Student: A tryptophan sits on a strand of this Bacillus YopX family protein, at the site facing a 63-residue minibinder. Here are the two chains.

Target: MRETKFRGRKINSDKWVVGNLGYTKTGGGNAGILVDGKLHIVDSETVSQFTGLYDKNRKEIYEKDVAHMVGVIPGFEMDYVGIVKFIDGSYVLENLAGNDGWLLFQEGAEVEVLGDVHKTPGLLAGVNK

Starting binder: NPPGEKSPKLARIFQRIYDEMRVNLKKQGYGKEEIERIVKEYAIKMEKIRLRQAYEHLKRELQ

This is the structural model for those sequences.
Amino acid sequence: MRETKFRGRKINSDKWVVGNLGYTKTGGGNAGILVDGKLHIVDSETVSQFTGLYDKNRKEIYEKDVAHMVGVIPGFEMDYVGIVKFIDGSYVLENLAGNDGWLLFQEGAEVEVLGDVHKTPGLLAGVNK
Amino acid sequence: NPPGEKSPKLARIFQRIYDEMRVNLKKQGYGKEEIERIVKEYAIKMEKIRLRQAYEHLKRELQ
């Protein structure tokens, strides 16, 4: 269940790697991710941690993923698309403006990963205001 | 933030959720006292989920 791992986009590439965080470089904009003992240099802004949570298709949910969540709460049904973030000890699905969101929860809700902000820019355009 | 307190950002998110619940329950004919009981019960459930997520996150960081 618990697994500590990160993903990142290799510099000057569209290829992504998943592994352990090897280092971050202050002011350089790059980081390193270790995959089977080999260090891959990635863009530090794309580094995202695995949340330990899985979507309805058993896909791993990472921070900075764009996800769709549907559920029922007292008074109404919720249907929300947002960016996965860790805020004050909680995983939240947050809108693009960063001023609204929902608590990311697995019980009673269905979550589906749609992509991430770095692989598929524009996923949030026009979906949540 | 001190234990048991939410940051301003997280607090605003939960407040919006609870306000939407109040509006919709009122439209469905629920009275004020009943609405507040329902919202309070839901808030307690959400806090448990939040604390569980925080605990599991801390366990991962300590490995």
């Amino acid at each position: 269940m618990r697994e500590t791992k990160f993903r990142g986009r290799k510099i000057n590439s569209d290829k992504w790697v998943v592994g352990n965080l090897g280092y971050t470089k202050t002011g350089g904009g790059n980081a390193g991710i270790l995959v089977d003992g080999k260090l891959h240099i990635v863009d530090s802004e794309t580094v995202s941690q695995f949340t330990g949570l899985y979507d309805k298709n058993r896909k791993e949910i990472y921070e900075k993923d764009v996800a769709h969540m549907v559920g029922v709460i007292p008074g109404f049904e919720m249907d929300y698309v947002g960016i996965v973030k860790f805020i004050d000890g909680s995983y939240v699905l947050e809108n693009l403006a960063g001023n609204d969101g929902w608590l990311l929860f697995q019980e009673g809700a269905e979550v589906e990963v749609l992509g991430d902000v770095h692989k598929t820019p524009g996923l949030l355009a026009g979906v949540n205001k | 933030n001190p234990p048991g307190e939410k940051s301003p950002k997280l607090a605003r998110i939960f407040q919006r959720i609870y306000d939407e619940m109040r509006v919709n329950l009122k439209k469905q004919g629920y009275g004020k006292e009943e609405i507040e009981r329902i919202v309070k019960e839901y808030a307690i459930k959400m806090e448990k989920i939040r604390l569980r997520q925080a605990y599991e996150h801390l366990k991962r960081e300590l490995q």

Tutor: The structures and outcomes alike are computational predictions, and no effect on binding has been measured by experiment. Each candidate carries binder substitutions and is compared with the incumbent, the best design so far.

Student: What about Arg50 to Ala? This helix 2 arginine hydrogen-bonds to the target's Asp88 backbone and lies against Ser90 and Leu103.

Tutor: It ranks about level. Alanine only grazes the target, so the arginine's contacts seem dispensable.

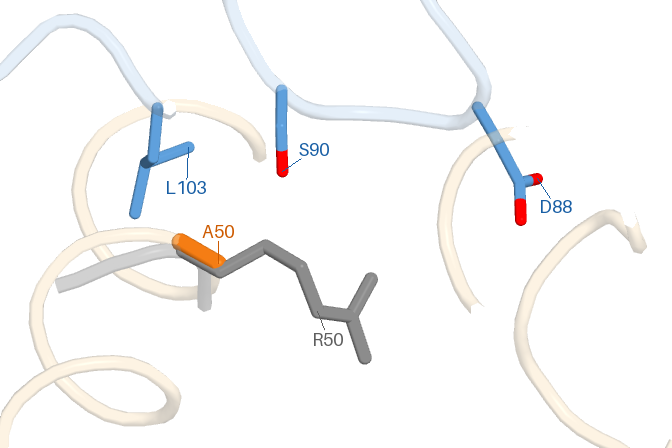
Arg50 to Ala near target Asp88, Ser90 and Leu103, with the old side chain gray, the new orange and target residues blue. Only one of the repeated predictions is pictured each time, with dashes for its possible hydrogen bonds; the discussion ignores those that don't recur across predictions.

Student: And Lys9 to Glu, in helix 1? The lysine pairs with target Glu94 and hydrogen-bonds to the Gly98 backbone.

Tutor: That ranks far lower, with no reliable placement of the binder. A negative charge facing Glu94 is probably repelled.

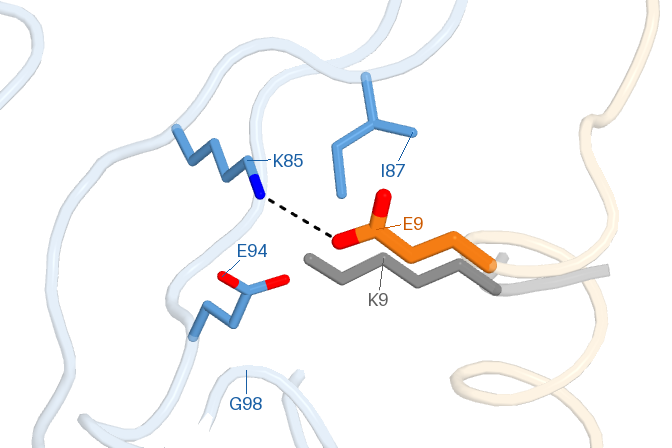
Lys9 to Glu near target Lys85, Ile87, Glu94 and Gly98.

Student: Ile49, in helix 2, rests on target Leu103 and Phe105. How does Ile49 to Phe fare?

Tutor: The ranking holds steady. The ring meets the same two residues, so extra bulk apparently adds little.

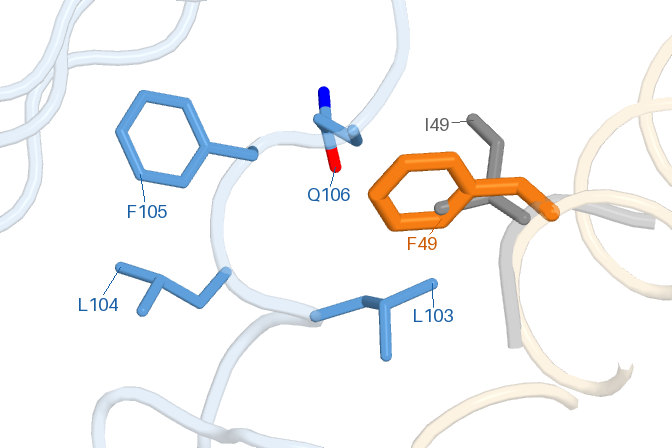
Ile49 to Phe near target Leu103 and Phe105.

Student: What of Ile17 to Ala, where helix 1 leans on the target's tryptophan, Trp102?

Tutor: It ranks lower, and the binder's placement becomes uncertain. Alanine is probably too short to cover that broad, hydrophobic ring.

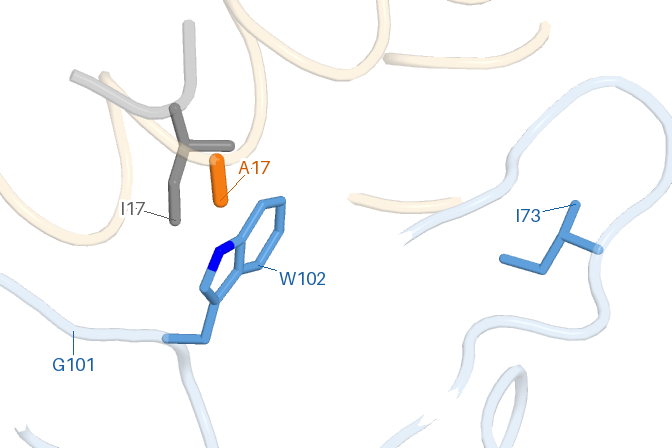
Ile17 to Ala near target Ile73, Gly101 and Trp102.

Student: And Met21 to Ala, a turn further along? Methionine touches Ile73 and Pro74 in a target loop.

Tutor: This ranks far higher and becomes the incumbent. Ala21 sits against that loop's Phe76, which now also meets binder Ile17 and Tyr42 while leaving Glu20 and Asn24. The smaller side chain likely makes room for the ring to settle between the helices.

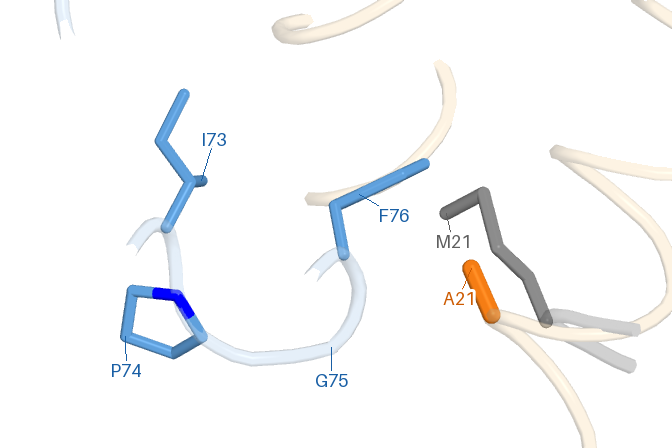
Met21 to Ala beside target Ile73, Pro74, Gly75 and Phe76.

Student: Arg16, in helix 1, forms a salt bridge with target Asp100 and hydrogen-bonds to the Gly101 backbone. What does Arg16 to Gln do?

Tutor: The candidate ranks far lower. Glutamine scarcely reaches Asp100, and both bonds vanish. This spot seems to need arginine's length and positive charge.

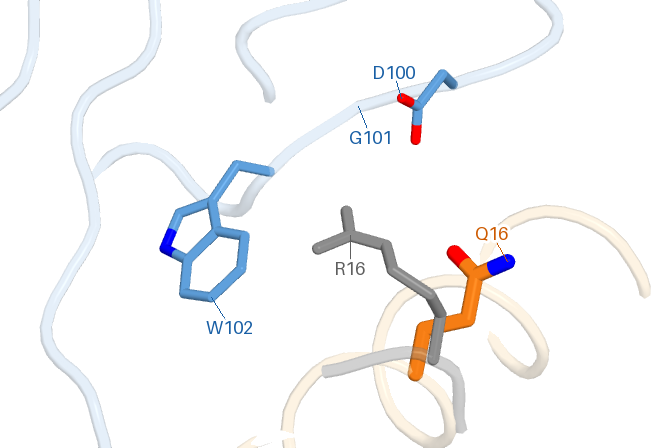
Arg16 to Gln near target Asp100, Gly101 and Trp102.

Student: How about Tyr42 to Gln, in helix 2, where tyrosine contacts target Ile73 and Phe76?

Tutor: It ranks higher and is carried forward. Glutamine keeps both contacts, binder Tyr18 and Met46 now reach Phe76, and Met46 trades Phe105 for Trp102. Removing a bulky ring may let its neighbors close around the target's aromatics.

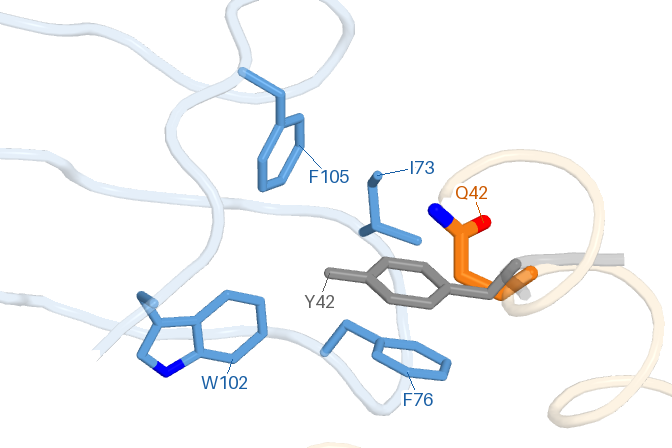
Tyr42 to Gln near target Ile73, Phe76, Trp102 and Phe105.

Student: What about Met46 to Trp with Ile49 to Thr? In helix 2, the methionine touches target Phe76, Trp102 and Leu103, and the isoleucine touches Leu103 and Phe105.

Tutor: The pair ranks higher, giving a new incumbent. Trp46 spans all four residues, Thr49 merely brushes Gly89, and binder Leu10 gains target Ile87 and Ser90. One large ring plausibly suits this hydrophobic patch, but neither substitution appears alone, so the credit cannot be divided.

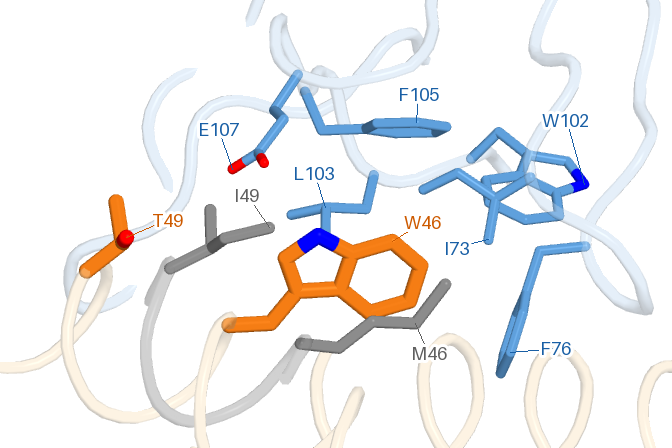
Met46 to Trp and Ile49 to Thr near target Phe76, Trp102, Leu103 and Phe105.

Student: Then Leu10 to Arg, at that helix 1 contact with target Ile87 and Ser90?

Tutor: It ranks much the same. Arginine keeps both partners, adds Asp88 and hydrogen-bonds to Ser90, but binder Ser7 loses a hydrogen bond to Asp88. The gains and losses may cancel.

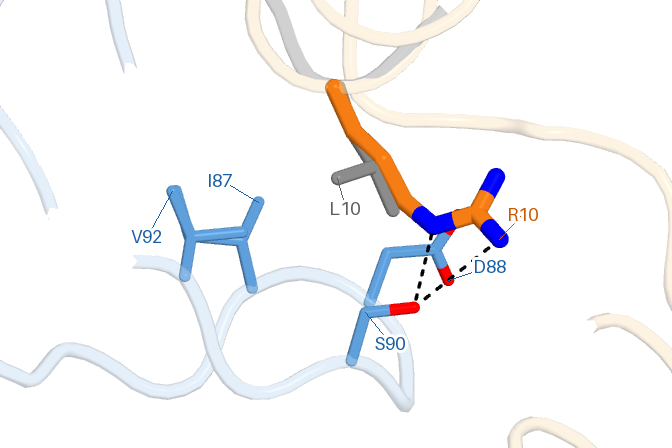
Leu10 to Arg near target Ile87, Asp88, Ser90 and Val92.

Student: And Phe14 to Met with Arg16 to Glu, both in helix 1? Phe14 rests on target Leu103, while Arg16 holds Asp100 and Gly101.

Tutor: Together they rank far lower. The binder shifts, and neither new residue keeps a stable contact. Glutamate would repel Asp100, which fits the glutamine result, though Met14 may share the blame.

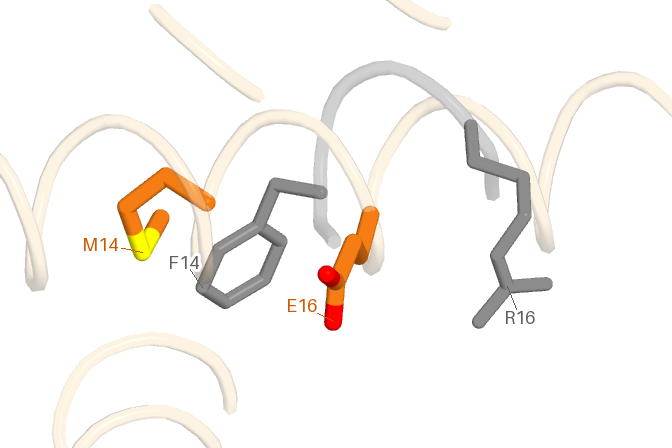
Arg16 to Glu and Phe14 to Met, with the old binder laid onto the new pose and no target residue close enough to draw.

Student: What of Ser7 to Leu with Ile17 to Val? Ser7, in the binder's opening loop, hydrogen-bonds to target Asp88, and Ile17 touches Phe76 and Trp102.

Tutor: This candidate ranks lower. Leu7 makes no lasting contact, while Val17 retains both rings. Lost hydrogen bonds, thinner coverage of the rings, or both could be responsible.

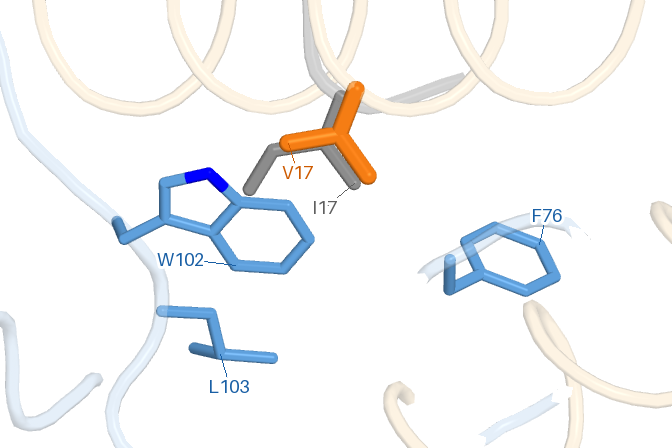
Ile17 to Val near target Phe76, Trp102 and Leu103.

Student: How does Lys9 to Ser go? The lysine still bonds to target Glu94 and Gly98, and now lies near the like-charged Lys85.

Tutor: It ranks on a par, although serine has no consistent partner. In this incumbent the salt bridge looks optional, perhaps offset by repulsion from Lys85. Glutamate's earlier penalty therefore probably reflects the added negative charge more than the missing lysine.

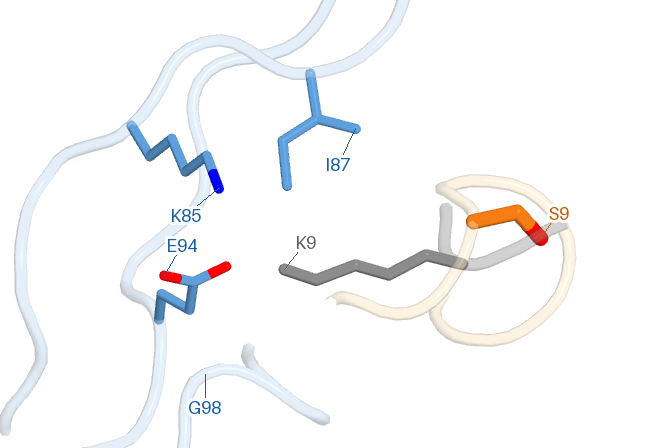
Lys9 to Ser near target Lys85, Ile87, Glu94 and Gly98.

Student: And Arg50 to Tyr? Arginine now lies along target Gly89 and Ser90, still bonded to the Asp88 backbone.

Tutor: The ranking hardly moves. Tyrosine rests on Asp88 and Gly89 without that bond, again suggesting it is expendable.

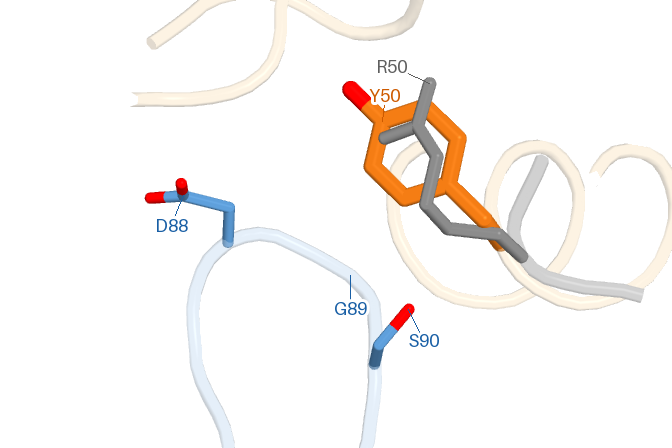
Arg50 to Tyr beside target Asp88, Gly89 and Ser90.

Student: Suppose Arg50 to Tyr comes with Leu10 to Met, replacing the leucine on target Ile87 and Ser90?

Tutor: That ranks lower. Met10 meets Ile87, Asp88 and Val92, Tyr50 lies along Asp88 through Ser90, and binder Gln53 loses Gly89. Tyrosine alone is neutral, which implicates methionine or the combination. Since arginine is tolerated at position 10, length alone is no explanation.

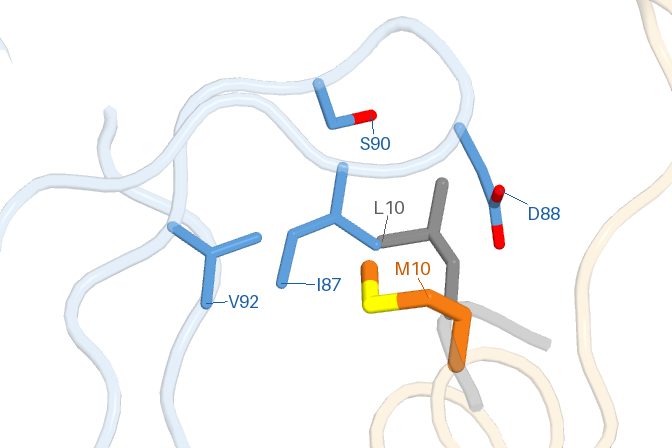
Leu10 to Met near target Ile87, Asp88, Ser90 and Val92.

Student: What about Ser7 to His, at the loop's hydrogen bonds to target Asp88?

Tutor: It ranks about even. Histidine lies against Ile87 and Asp88, and binder Arg50 gains a salt bridge to Asp88, possibly compensating for the lost bonds.

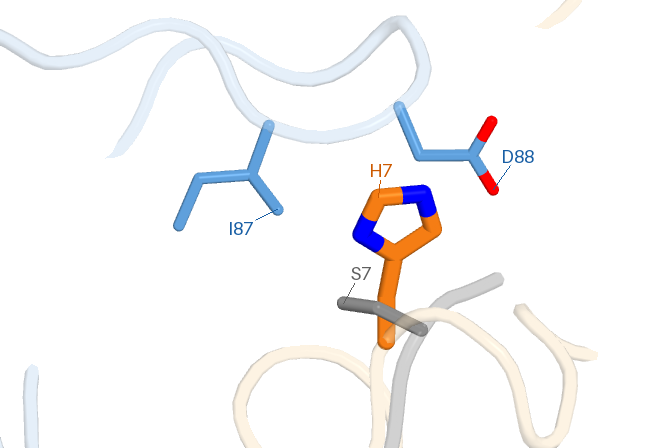
Ser7 to His beside target Ile87 and Asp88.

Student: Glu5, in the same loop, only skims target Asp88. How about Glu5 to Ile?

Tutor: There is no clear change in rank. Isoleucine is just as marginal a contact, so this position probably contributes little.

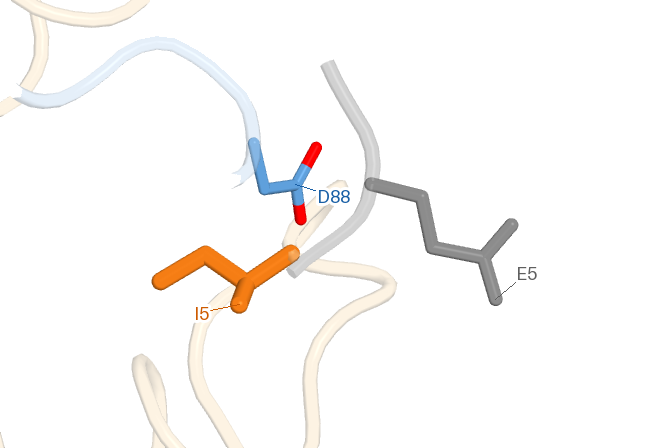
Glu5 to Ile near target Asp88.

Student: And Arg50 to His, where arginine meets the target's turn from Asp88 to Ser90?

Tutor: It ranks alongside the incumbent. Histidine touches Asp88 and Gly89 and hydrogen-bonds to Ser90, seemingly an even exchange.

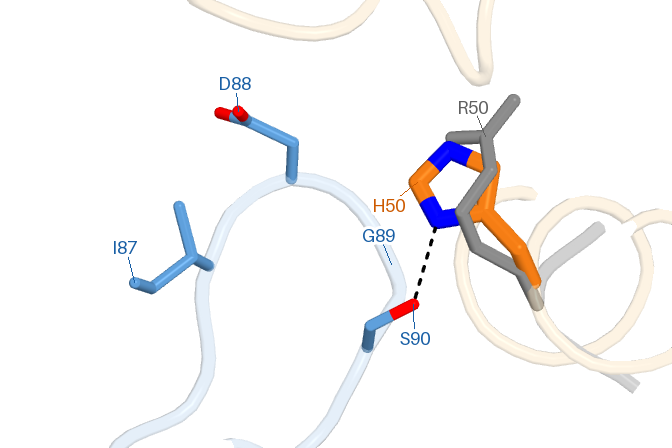
Arg50 to His near target Ile87, Asp88, Gly89 and Ser90.

Student: What does Arg50 to Phe do against that same turn?

Tutor: The ranking is essentially unchanged. The ring rests on target Asp88 and Gly89 with no hydrogen bond. This position appears to accept small, charged and aromatic side chains alike.

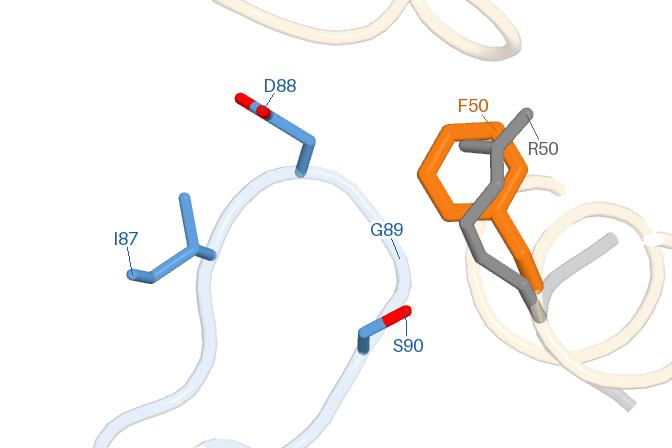
Arg50 to Phe near target Ile87, Asp88, Gly89 and Ser90.

Student: And Arg52 to His with Gln53 to Leu, in helix 2? Arg52 sits near the target's like-charged Arg2, while Gln53 hydrogen-bonds to the Gly89 backbone and touches Tyr91.

Tutor: The pair ranks about the same. His52 has no regular partner, and Leu53 contacts Phe86, Gly89 and Tyr91. Reduced repulsion and added packing may only balance the lost hydrogen bond.

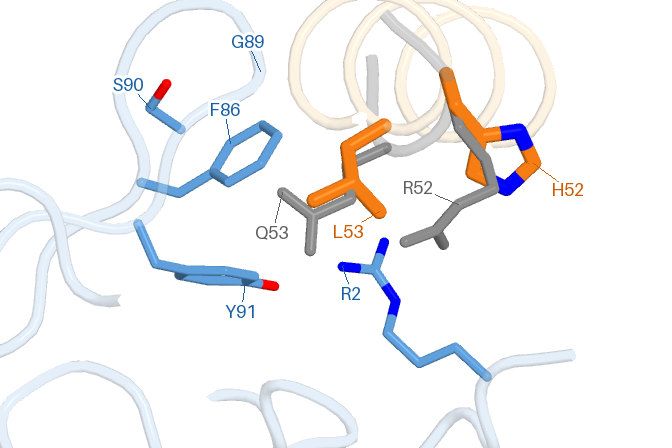
Gln53 to Leu and Arg52 to His near target Arg2, Phe86, Gly89 and Tyr91.

Student: Which design comes out best overall?

Tutor: The one combining Met21 to Ala, Tyr42 to Gln, Met46 to Trp and Ile49 to Thr. It ranks far higher than the start, with a confidently predicted interface.

Final binder: NPPGEKSPKLARIFQRIYDEARVNLKKQGYGKEEIERIVKEQAIKWEKTRLRQAYEHLKRELQ

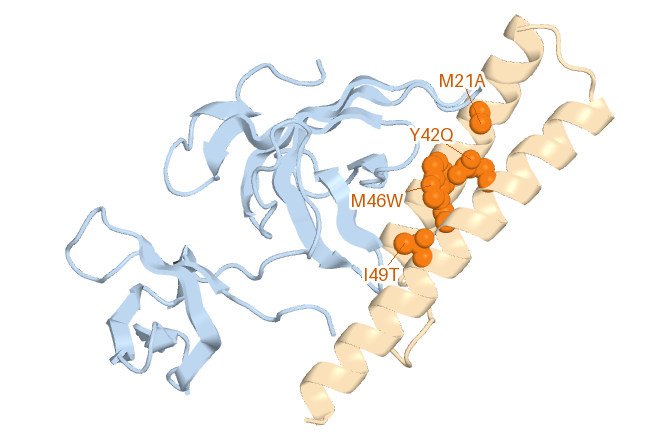
The whole final complex, target pale blue and binder pale orange, with side chains that differ from the start as orange spheres.

Student: So what does this target want from a binder?

Tutor: The predictions favor a close fit around its Phe76, Trp102, Leu103 and Phe105. On the binder, that means a small residue at 21, glutamine over tyrosine at 42, isoleucine at 17, and tryptophan at 46 together with threonine at 49. They also favor keeping Arg16 opposite target Asp100.

Binder positions 5 and 50 look permissive, and 7, 9 and 10 each tolerate some replacement. The predictions argue against glutamate at 9, losing arginine at 16, shrinking 17 to alanine, crowding target Phe76 from position 21, and pairing Met10 with Tyr50.